Side-chain preferences of an antibody modelled against profilin

The surface of profilin covered by this antibody Fv comprises the amino terminus, the helix that follows it, a nearby strand and its adjoining loop, and the carboxyl terminus. Every structure and binding effect described here is a computed prediction, not a measurement.

Profilin sequence: MSWQAYVDTSLVATGHIDKGAIVSAAGDSAWATSADFQLKPEEMKAISSIVSENKAAIDKAFAEGLYIGGERYVLTRVEGRSLYARAGRLGVAVAKTTQAIVVGHHGEAQVAGNATSTVEALADYLIGQGY

Starting antibody: VH: QVQLVQSGAEVKKPGSSVKVSCKASGYFYTGDAISWVRQAPGQGLEWIGGIFYFFELTNYNAKFQGRVTITVDKSTTTAYMELSSLRSEDTAVYFCARSPGREYYGGMHVWGQGTTVTVSS VL: DIQMTQSPSSLSASVGDRVTITCKASQSIYSYLAWYQQKPGKAPKFLIYAASNRASGVPDRFSGSGSGTDFTLTISSLQPEDFATYFCQQAVSLRDTFGQGTKLEIK

Backbone model:
Amino acid sequence: MSWQAYVDTSLVATGHIDKGAIVSAAGDSAWATSADFQLKPEEMKAISSIVSENKAAIDKAFAEGLYIGGERYVLTRVEGRSLYARAGRLGVAVAKTTQAIVVGHHGEAQVAGNATSTVEALADYLIGQGY
Amino acid sequence: QVQLVQSGAEVKKPGSSVKVSCKASGYFYTGDAISWVRQAPGQGLEWIGGIFYFFELTNYNAKFQGRVTITVDKSTTTAYMELSSLRSEDTAVYFCARSPGREYYGGMHVWGQGTTVTVSS
Amino acid sequence: DIQMTQSPSSLSASVGDRVTITCKASQSIYSYLAWYQQKPGKAPKFLIYAASNRASGVPDRFSGSGSGTDFTLTISSLQPEDFATYFCQQAVSLRDTFGQGTKLEIK
Repeated sequence: MSWQAYVDTSLVATGHIDKGAIVSAAGDSAWATSADFQLKPEEMKAISSIVSENKAAIDKAFAEGLYIGGERYVLTRVEGRSLYARAGRLGVAVAKTTQAIVVGHHGEAQVAGNATSTVEALADYLIGQGY
Repeated sequence: QVQLVQSGAEVKKPGSSVKVSCKASGYFYTGDAISWVRQAPGQGLEWIGGIFYFFELTNYNAKFQGRVTITVDKSTTTAYMELSSLRSEDTAVYFCARSPGREYYGGMHVWGQGTTVTVSS
Repeated sequence: DIQMTQSPSSLSASVGDRVTITCKASQSIYSYLAWYQQKPGKAPKFLIYAASNRASGVPDRFSGSGSGTDFTLTISSLQPEDFATYFCQQAVSLRDTFGQGTKLEIK
């Protein structure tokens, strides 16, 4: 029984995500991460606030950007419990569940739509399991 | 080195409850889980459920949903499994086992010695 | 739930024999498979993880292989102390499942 299996199999092994994480819904701890994908405490809190529909956090992120691993991404979409942000051909898709937040990063060779669908599919599955 | 030491054997009547303890002698890290696995006489291993130690997030085998509660006491580094509405078919050895959060790919690398629970009238 | 099916259910072999036990998953578990050895009256012992990696202290005669749905545990030269029941376990989901076990008897 391991949260890391979801990052490794349901995210990275799909080929649509190069690095992933699962974070508590409150944004206060990482339950699982890819080895080279370290989210700072303030980054997890910002993500949590945005996908929890905090208007001030959403407005700030649109104005100033969203930081992932210390790098700035341009927030391009927020839809309820989900967000997408870009840095050139790189991107980050995020979806909140009841107890968790699924984070998926994609590289230059990967496609935003596939990355977003992969992250949303895992989030839906976790909701169905009571997470 | 983590070691898991379980409480002693129990003899119970049908309809009662049993609570088995599993005390750890080492540290837990983020993402570590404790599972409970039972083995009826002459039978295989059956996963009952588990708990992520620090997060206290539980997951149960659907067969036991509604009859089992798994908890931790962080002050004593002890996990507990309580099974209610006992029947004779619940007679088994009950094991606790630890899975590290990242290492061993979810494998149960350390096991308790087992607790025999006998349910008889 | 992911079902794990082992074969054979039991087998007899002589010291020195090469023994193969198989485990099949009802869906892909990638390489998230563990093997355990259990002797009568004892707790299971961690034998193989991630389909092919030996746990600490496990003799070289034990090897695991496979990925996806089909997995194999091999004992290259059976020893008297290898008399036991062997279990596979998938660990890819939050609901762990075991194979039904393979009892290995030594003639």

Residues are numbered sequentially along each chain, not by an antibody scheme. At the start, heavy-chain F52 lies against profilin M1, S2 and W3, while heavy-chain F55 and L57 cover profilin W31. Light-chain L94 meets both ends of the target, and light-chain Y30, Y32 and V92 line its helix. Each step modifies the best design so far.

The first step combines heavy-chain T30L, L57G and G106Q, and predicted binding is much weaker. No reliable pose emerges. Glycine removes the leucine side chain that rested on profilin W3, W31 and Y131, a plausible cost, but the three effects cannot be separated.

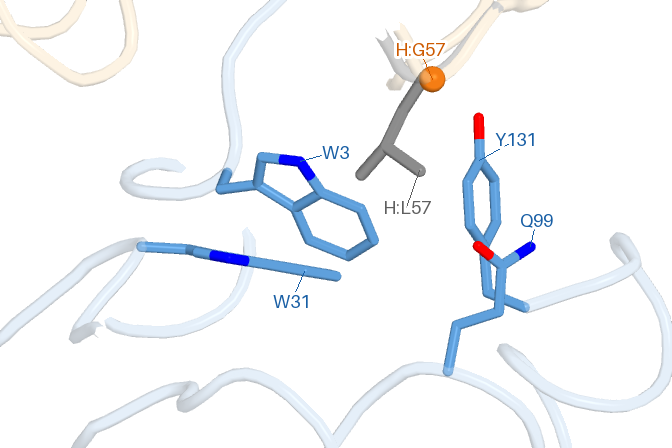
Heavy-chain L57G overlaid on the earlier pose, with the old side chain gray, the new residue orange, and profilin W3, W31, Q99 and Y131 blue. Throughout, dashed lines are the polar contacts of just the one model drawn; the text counts only contacts that most of the models share.

Light-chain L94M, in CDR-L3, comes out behind in the prediction. The leucine sits among profilin M1, W3, Y6 and Y131, with its backbone hydrogen-bonded to Y6. Methionine is also hydrophobic but longer and unbranched, and may fit this arrangement poorly, although its pose is too uncertain to tell.

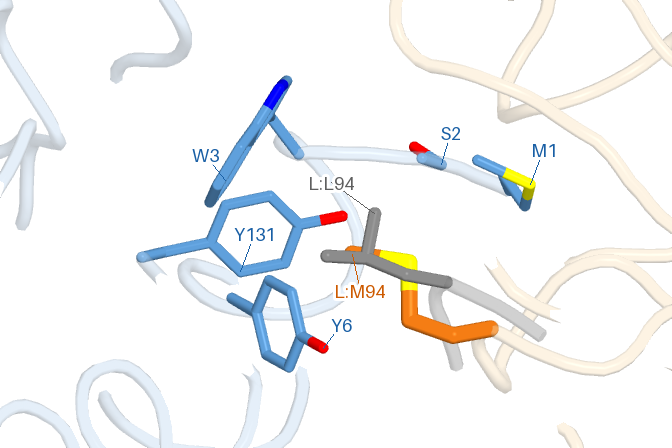
Light-chain L94M beside profilin M1, W3, Y6 and Y131.

Heavy-chain R102K, in CDR-H3, leaves predicted affinity about level and is not kept. Arginine donates a hydrogen bond to the backbone of profilin T33, whereas lysine only grazes Q4 and T33. That bond may be dispensable, or offset by a new contact between heavy-chain W47 and profilin M1.

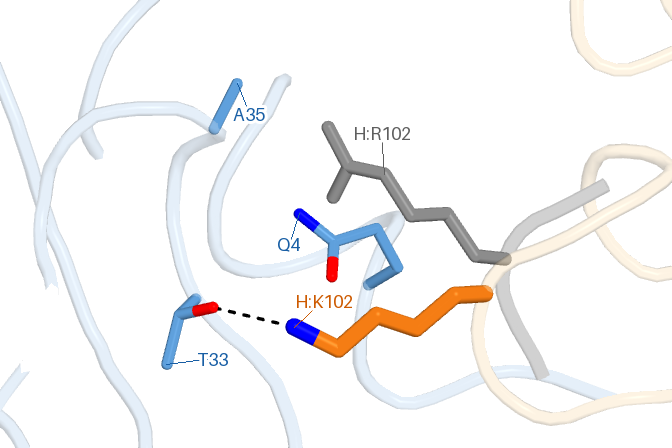
Heavy-chain R102K near profilin Q4, T33 and A35.

With heavy-chain G106I, predicted affinity falls sharply. This CDR-H3 glycine lies just within reach of profilin M1 and S2, and the variant cannot be placed with confidence. A bulky, branched side chain may crowd the target's amino terminus.

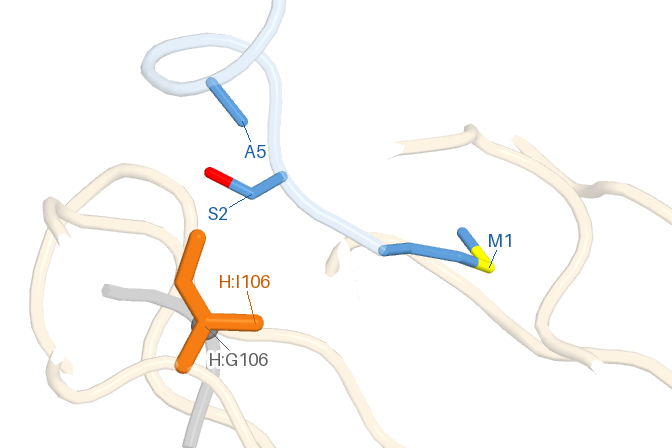
Heavy-chain G106I near profilin M1, S2 and A5.

Heavy-chain G106S is also expected to hurt greatly, again leaving no dependable pose. Since even serine is disfavored, the position probably lacks room for a side chain or needs a backbone conformation peculiar to glycine. Either would fit the earlier variant containing G106Q.

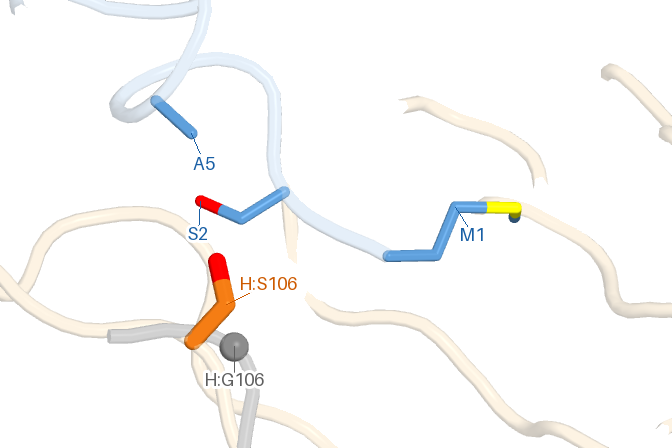
Heavy-chain G106S near profilin M1, S2 and A5.

Pairing heavy-chain F52S with light-chain Y30Q comes out far behind in the prediction, so the starting design stands. Polar groups replace the rings that covered profilin M1, S2 and W3 and, on the helix, T9 and A13. Lost packing is a likely cause, but the pose is unresolved and neither substitution is isolated.

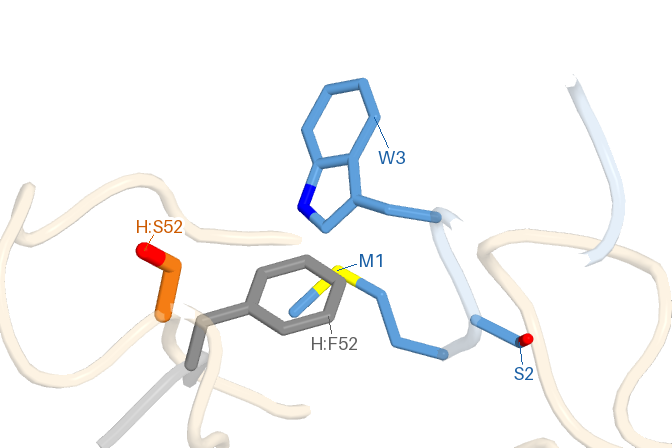
Heavy-chain F52S beside profilin M1, S2 and W3.

Heavy-chain L57H with light-chain S93T gives stronger predicted binding, and both are carried forward. Histidine keeps leucine's contacts with profilin W3 and W31, where a flat ring could suit the tryptophans, but gives up Y131. Threonine, like serine, only brushes the target. These contacts do not clearly explain the gain.

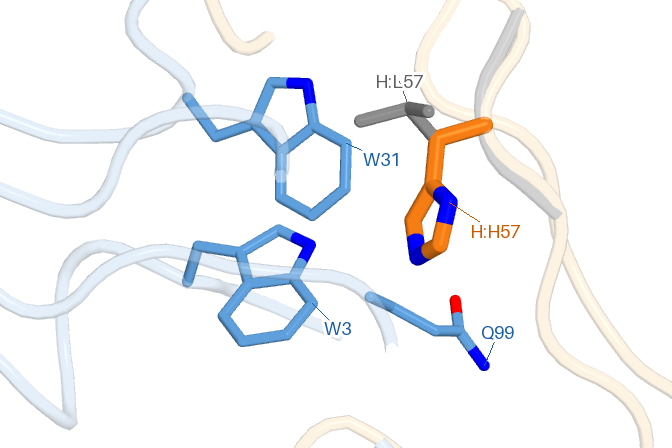
Heavy-chain L57H with profilin W3, W31 and Q99, the old binder overlaid on the new pose.

The next step makes heavy-chain H57L with light-chain V92I and L94M, and predicted affinity falls steeply. Isoleucine settles against profilin T9, but the restored leucine holds W31 without W3, and methionine loses both the M1 contact and the backbone bond to Y6. Heavy-chain F52 also leaves profilin S2, suggesting a generally looser hold on the amino terminus.

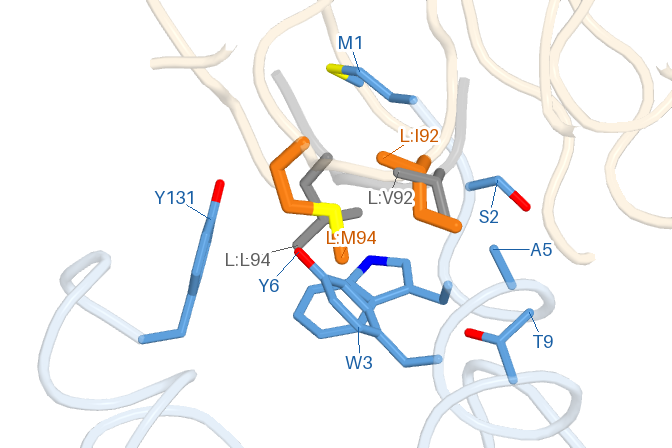
Light-chain L94M and V92I with profilin M1, W3, Y6, T9 and Y131.

Light-chain L94M alone, now alongside heavy-chain H57 and light-chain T93, makes predicted binding much weaker. No trustworthy pose results. As in the starting design, the leucine being replaced has a backbone bond to profilin Y6, and that geometry may leave little freedom for a different side chain.

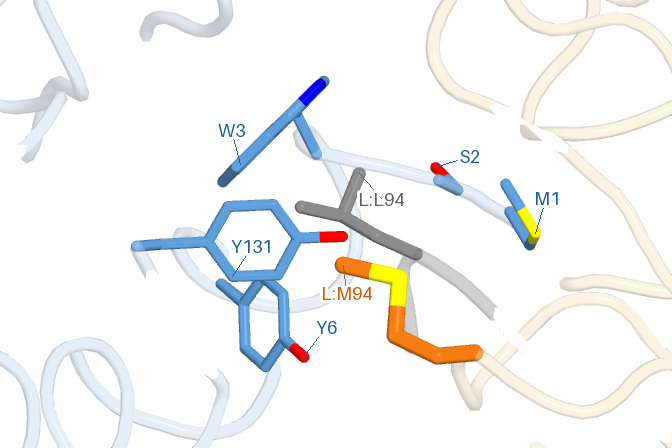
Light-chain L94M among profilin M1, W3, Y6 and Y131.

Together, heavy-chain F55S and H57L and light-chain V92I come out ahead in the prediction, giving a new best design so far. Serine still touches profilin W31, leucine meets W31 and Q99, and isoleucine only skims the helix. Elsewhere, heavy-chain T30 reaches profilin W31, heavy-chain A33 meets profilin M1, and heavy-chain G106 forms a backbone-to-backbone hydrogen bond with that methionine. Light-chain L94 loses its bond to profilin Y6. The interface appears to resettle, though this step cannot assign the gain to one substitution.

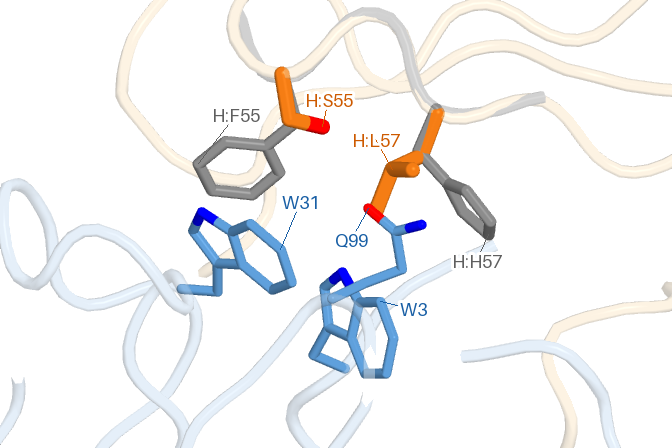
Heavy-chain H57L and F55S with profilin W3, W31 and Q99, the old binder overlaid on the new pose.

When light-chain L94M is made in this background, predicted affinity rises, and the substitution is kept. Methionine touches the same profilin residues as leucine: M1, S2, W3, Y6 and Y131. Around it, the heavy-chain T58 backbone bonds to profilin Y131, and light-chain Y30 and I92 gain packing on the helix, while heavy-chain N59 and G101 lose contacts.

With the Y6 bond already gone, a flexible side chain may be easier to accommodate. This design differs from the disfavored H57L, V92I and L94M variant only by heavy-chain F55S, so that serine is what separates their predicted outcomes.

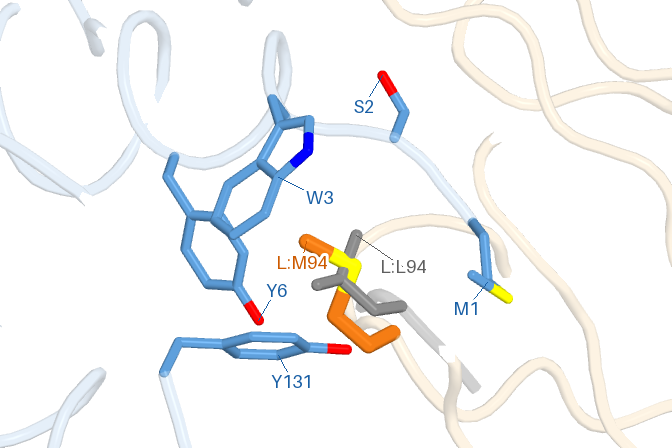
Light-chain L94M with profilin M1, S2, W3, Y6 and Y131.

Combining heavy-chain Y105E with light-chain T93S and M94L is expected to hurt. Heavy-chain position 105 has no stable contact in either form, and the light-chain positions keep their partners. Heavy-chain N59 regains packing on profilin M1 and Y131, but the heavy-chain T58 bond to Y131 disappears. This partly reverses the preceding rearrangement, although an indirect effect of the new charge is also possible.

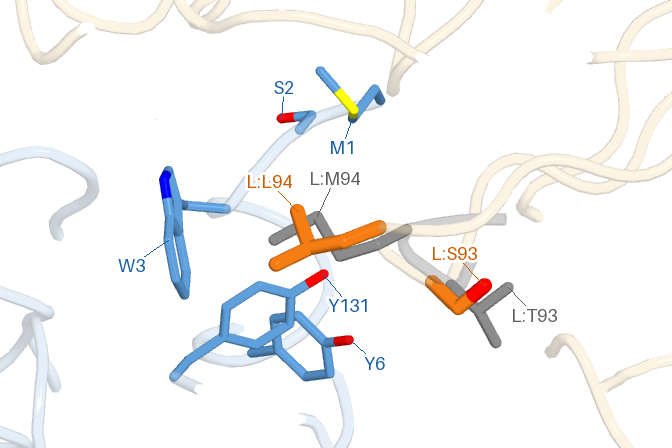
Light-chain M94L and T93S with profilin M1, W3, Y6 and Y131.

After heavy-chain F52Q, in CDR-H2, predicted binding is far weaker. Glutamine touches and hydrogen-bonds to profilin W3 but no longer covers M1 and S2, and heavy-chain T58 loses its bond to profilin Y131. A new polar interaction apparently cannot replace the broad nonpolar face of the ring.

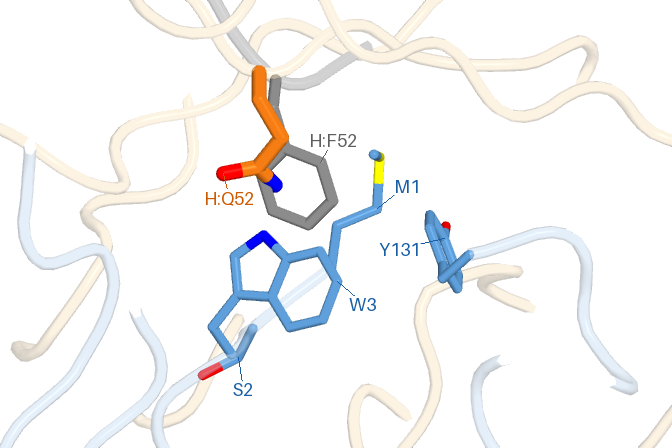
Heavy-chain F52Q beside profilin M1, S2, W3 and Y131.

Heavy-chain T30E, in CDR-H1, is expected to help and joins the best design so far. Both residues lie against profilin W31, so the contacts leave the gain unexplained. Glutamate may rest its methylene groups on the ring while keeping its charge in solvent.

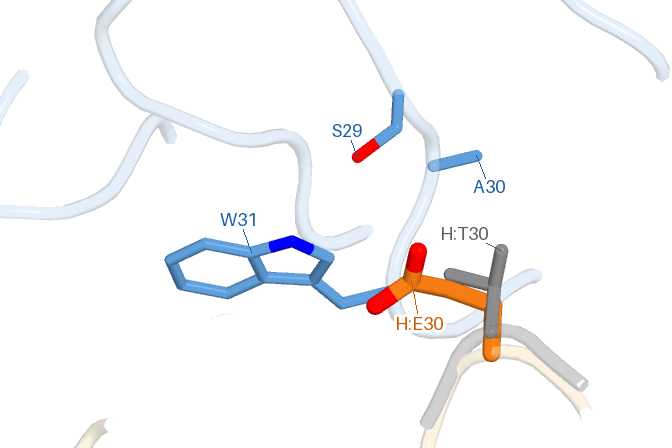
Heavy-chain T30E beside profilin S29, A30 and W31.

Heavy-chain E30P with light-chain I92V and M94L comes out behind in the prediction. Proline contacts profilin S29 in place of W31, the shorter valine draws back from T9, and leucine loses S2. Light-chain Y30 also leaves profilin A13. New contacts from heavy-chain W47 and G101 seem not to compensate.

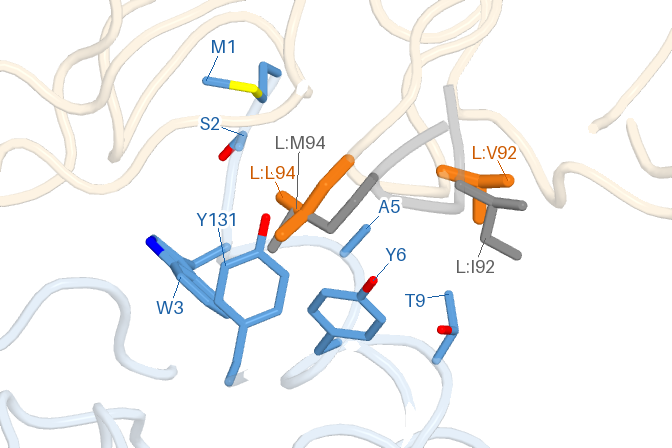
Light-chain M94L and I92V with profilin M1, S2, W3, Y6 and T9.

With heavy-chain F52Y, predicted affinity falls by a wide margin. Tyrosine keeps profilin M1 and W3 but loses S2, and light-chain M94 parts from profilin M1 and S2. The added hydroxyl probably disturbs a close fit shared by both chains, so an aromatic ring alone appears insufficient.

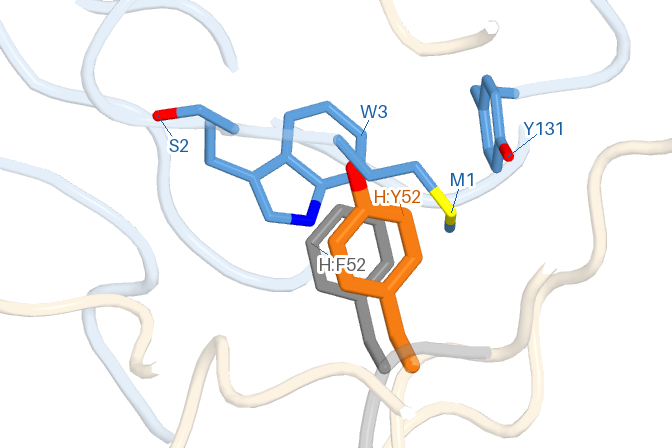
Heavy-chain F52Y beside profilin M1, S2, W3 and Y131.

Heavy-chain E30P with light-chain M94L yields weaker predicted binding. Proline again trades profilin W31 for S29, and leucine again loses S2, although heavy-chain G101 and G106 gain backbone bonds to the amino terminus. The pair is thus unfavorable even with light-chain I92 retained, but the share of each substitution is unknown.

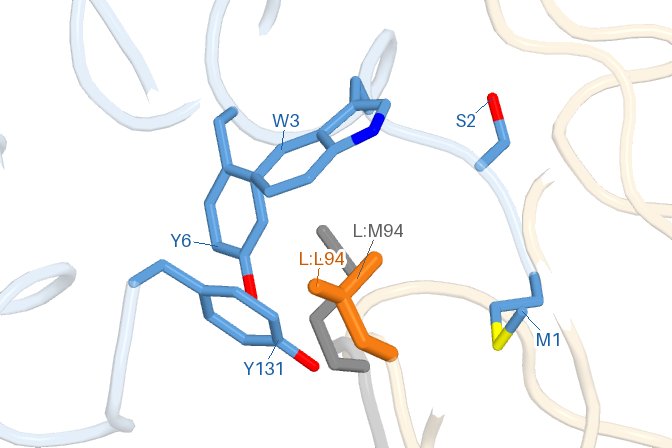
Light-chain M94L with profilin M1, S2, W3, Y6 and Y131.

The best design overall carries heavy-chain T30E and F55S and light-chain V92I, S93T and L94M, with heavy-chain position 57 back at leucine. It comes out far ahead of the start in the prediction, and its interface is modelled with confidence.

Its sequence: VH: QVQLVQSGAEVKKPGSSVKVSCKASGYFYEGDAISWVRQAPGQGLEWIGGIFYFSELTNYNAKFQGRVTITVDKSTTTAYMELSSLRSEDTAVYFCARSPGREYYGGMHVWGQGTTVTVSS VL: DIQMTQSPSSLSASVGDRVTITCKASQSIYSYLAWYQQKPGKAPKFLIYAASNRASGVPDRFSGSGSGTDFTLTISSLQPEDFATYFCQQAITMRDTFGQGTKLEIK

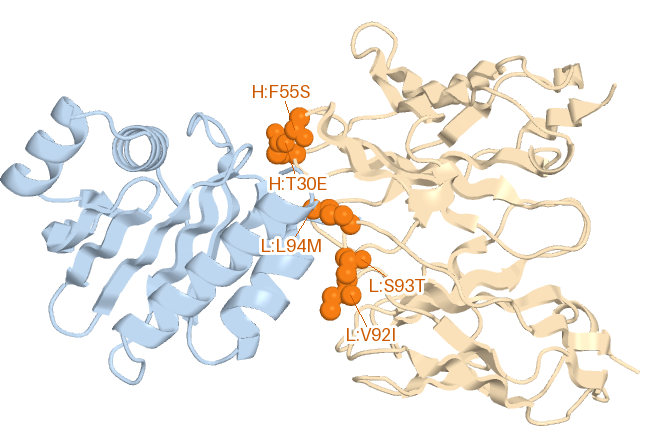
The final complex, with profilin pale blue, the antibody pale orange, and side chains that differ from the start as orange spheres.

The predictions favor a binder that closely encloses profilin M1, S2 and W3. This calls for phenylalanine at heavy-chain 52, glycine at heavy-chain 106, and a hydrophobic side chain at light-chain 94, where methionine is preferred over leucine only in designs with the small heavy-chain S55. Light-chain D96 adds a hydrogen bond to the backbone of profilin M1.

Around this center, the favored design covers profilin W31 with heavy-chain E30, S55 and L57, and hydrogen-bonds to profilin Y131 through heavy-chain N59 and the T58 backbone. Light-chain Y30, Y32 and I92 present aromatic and aliphatic surfaces to the helix, with Y32 bonding to profilin D8. The predictions argue against a side chain at heavy-chain 106, polar groups at heavy-chain 52 and, less certainly because they appear only in combinations, proline at heavy-chain 30 and glycine at heavy-chain 57.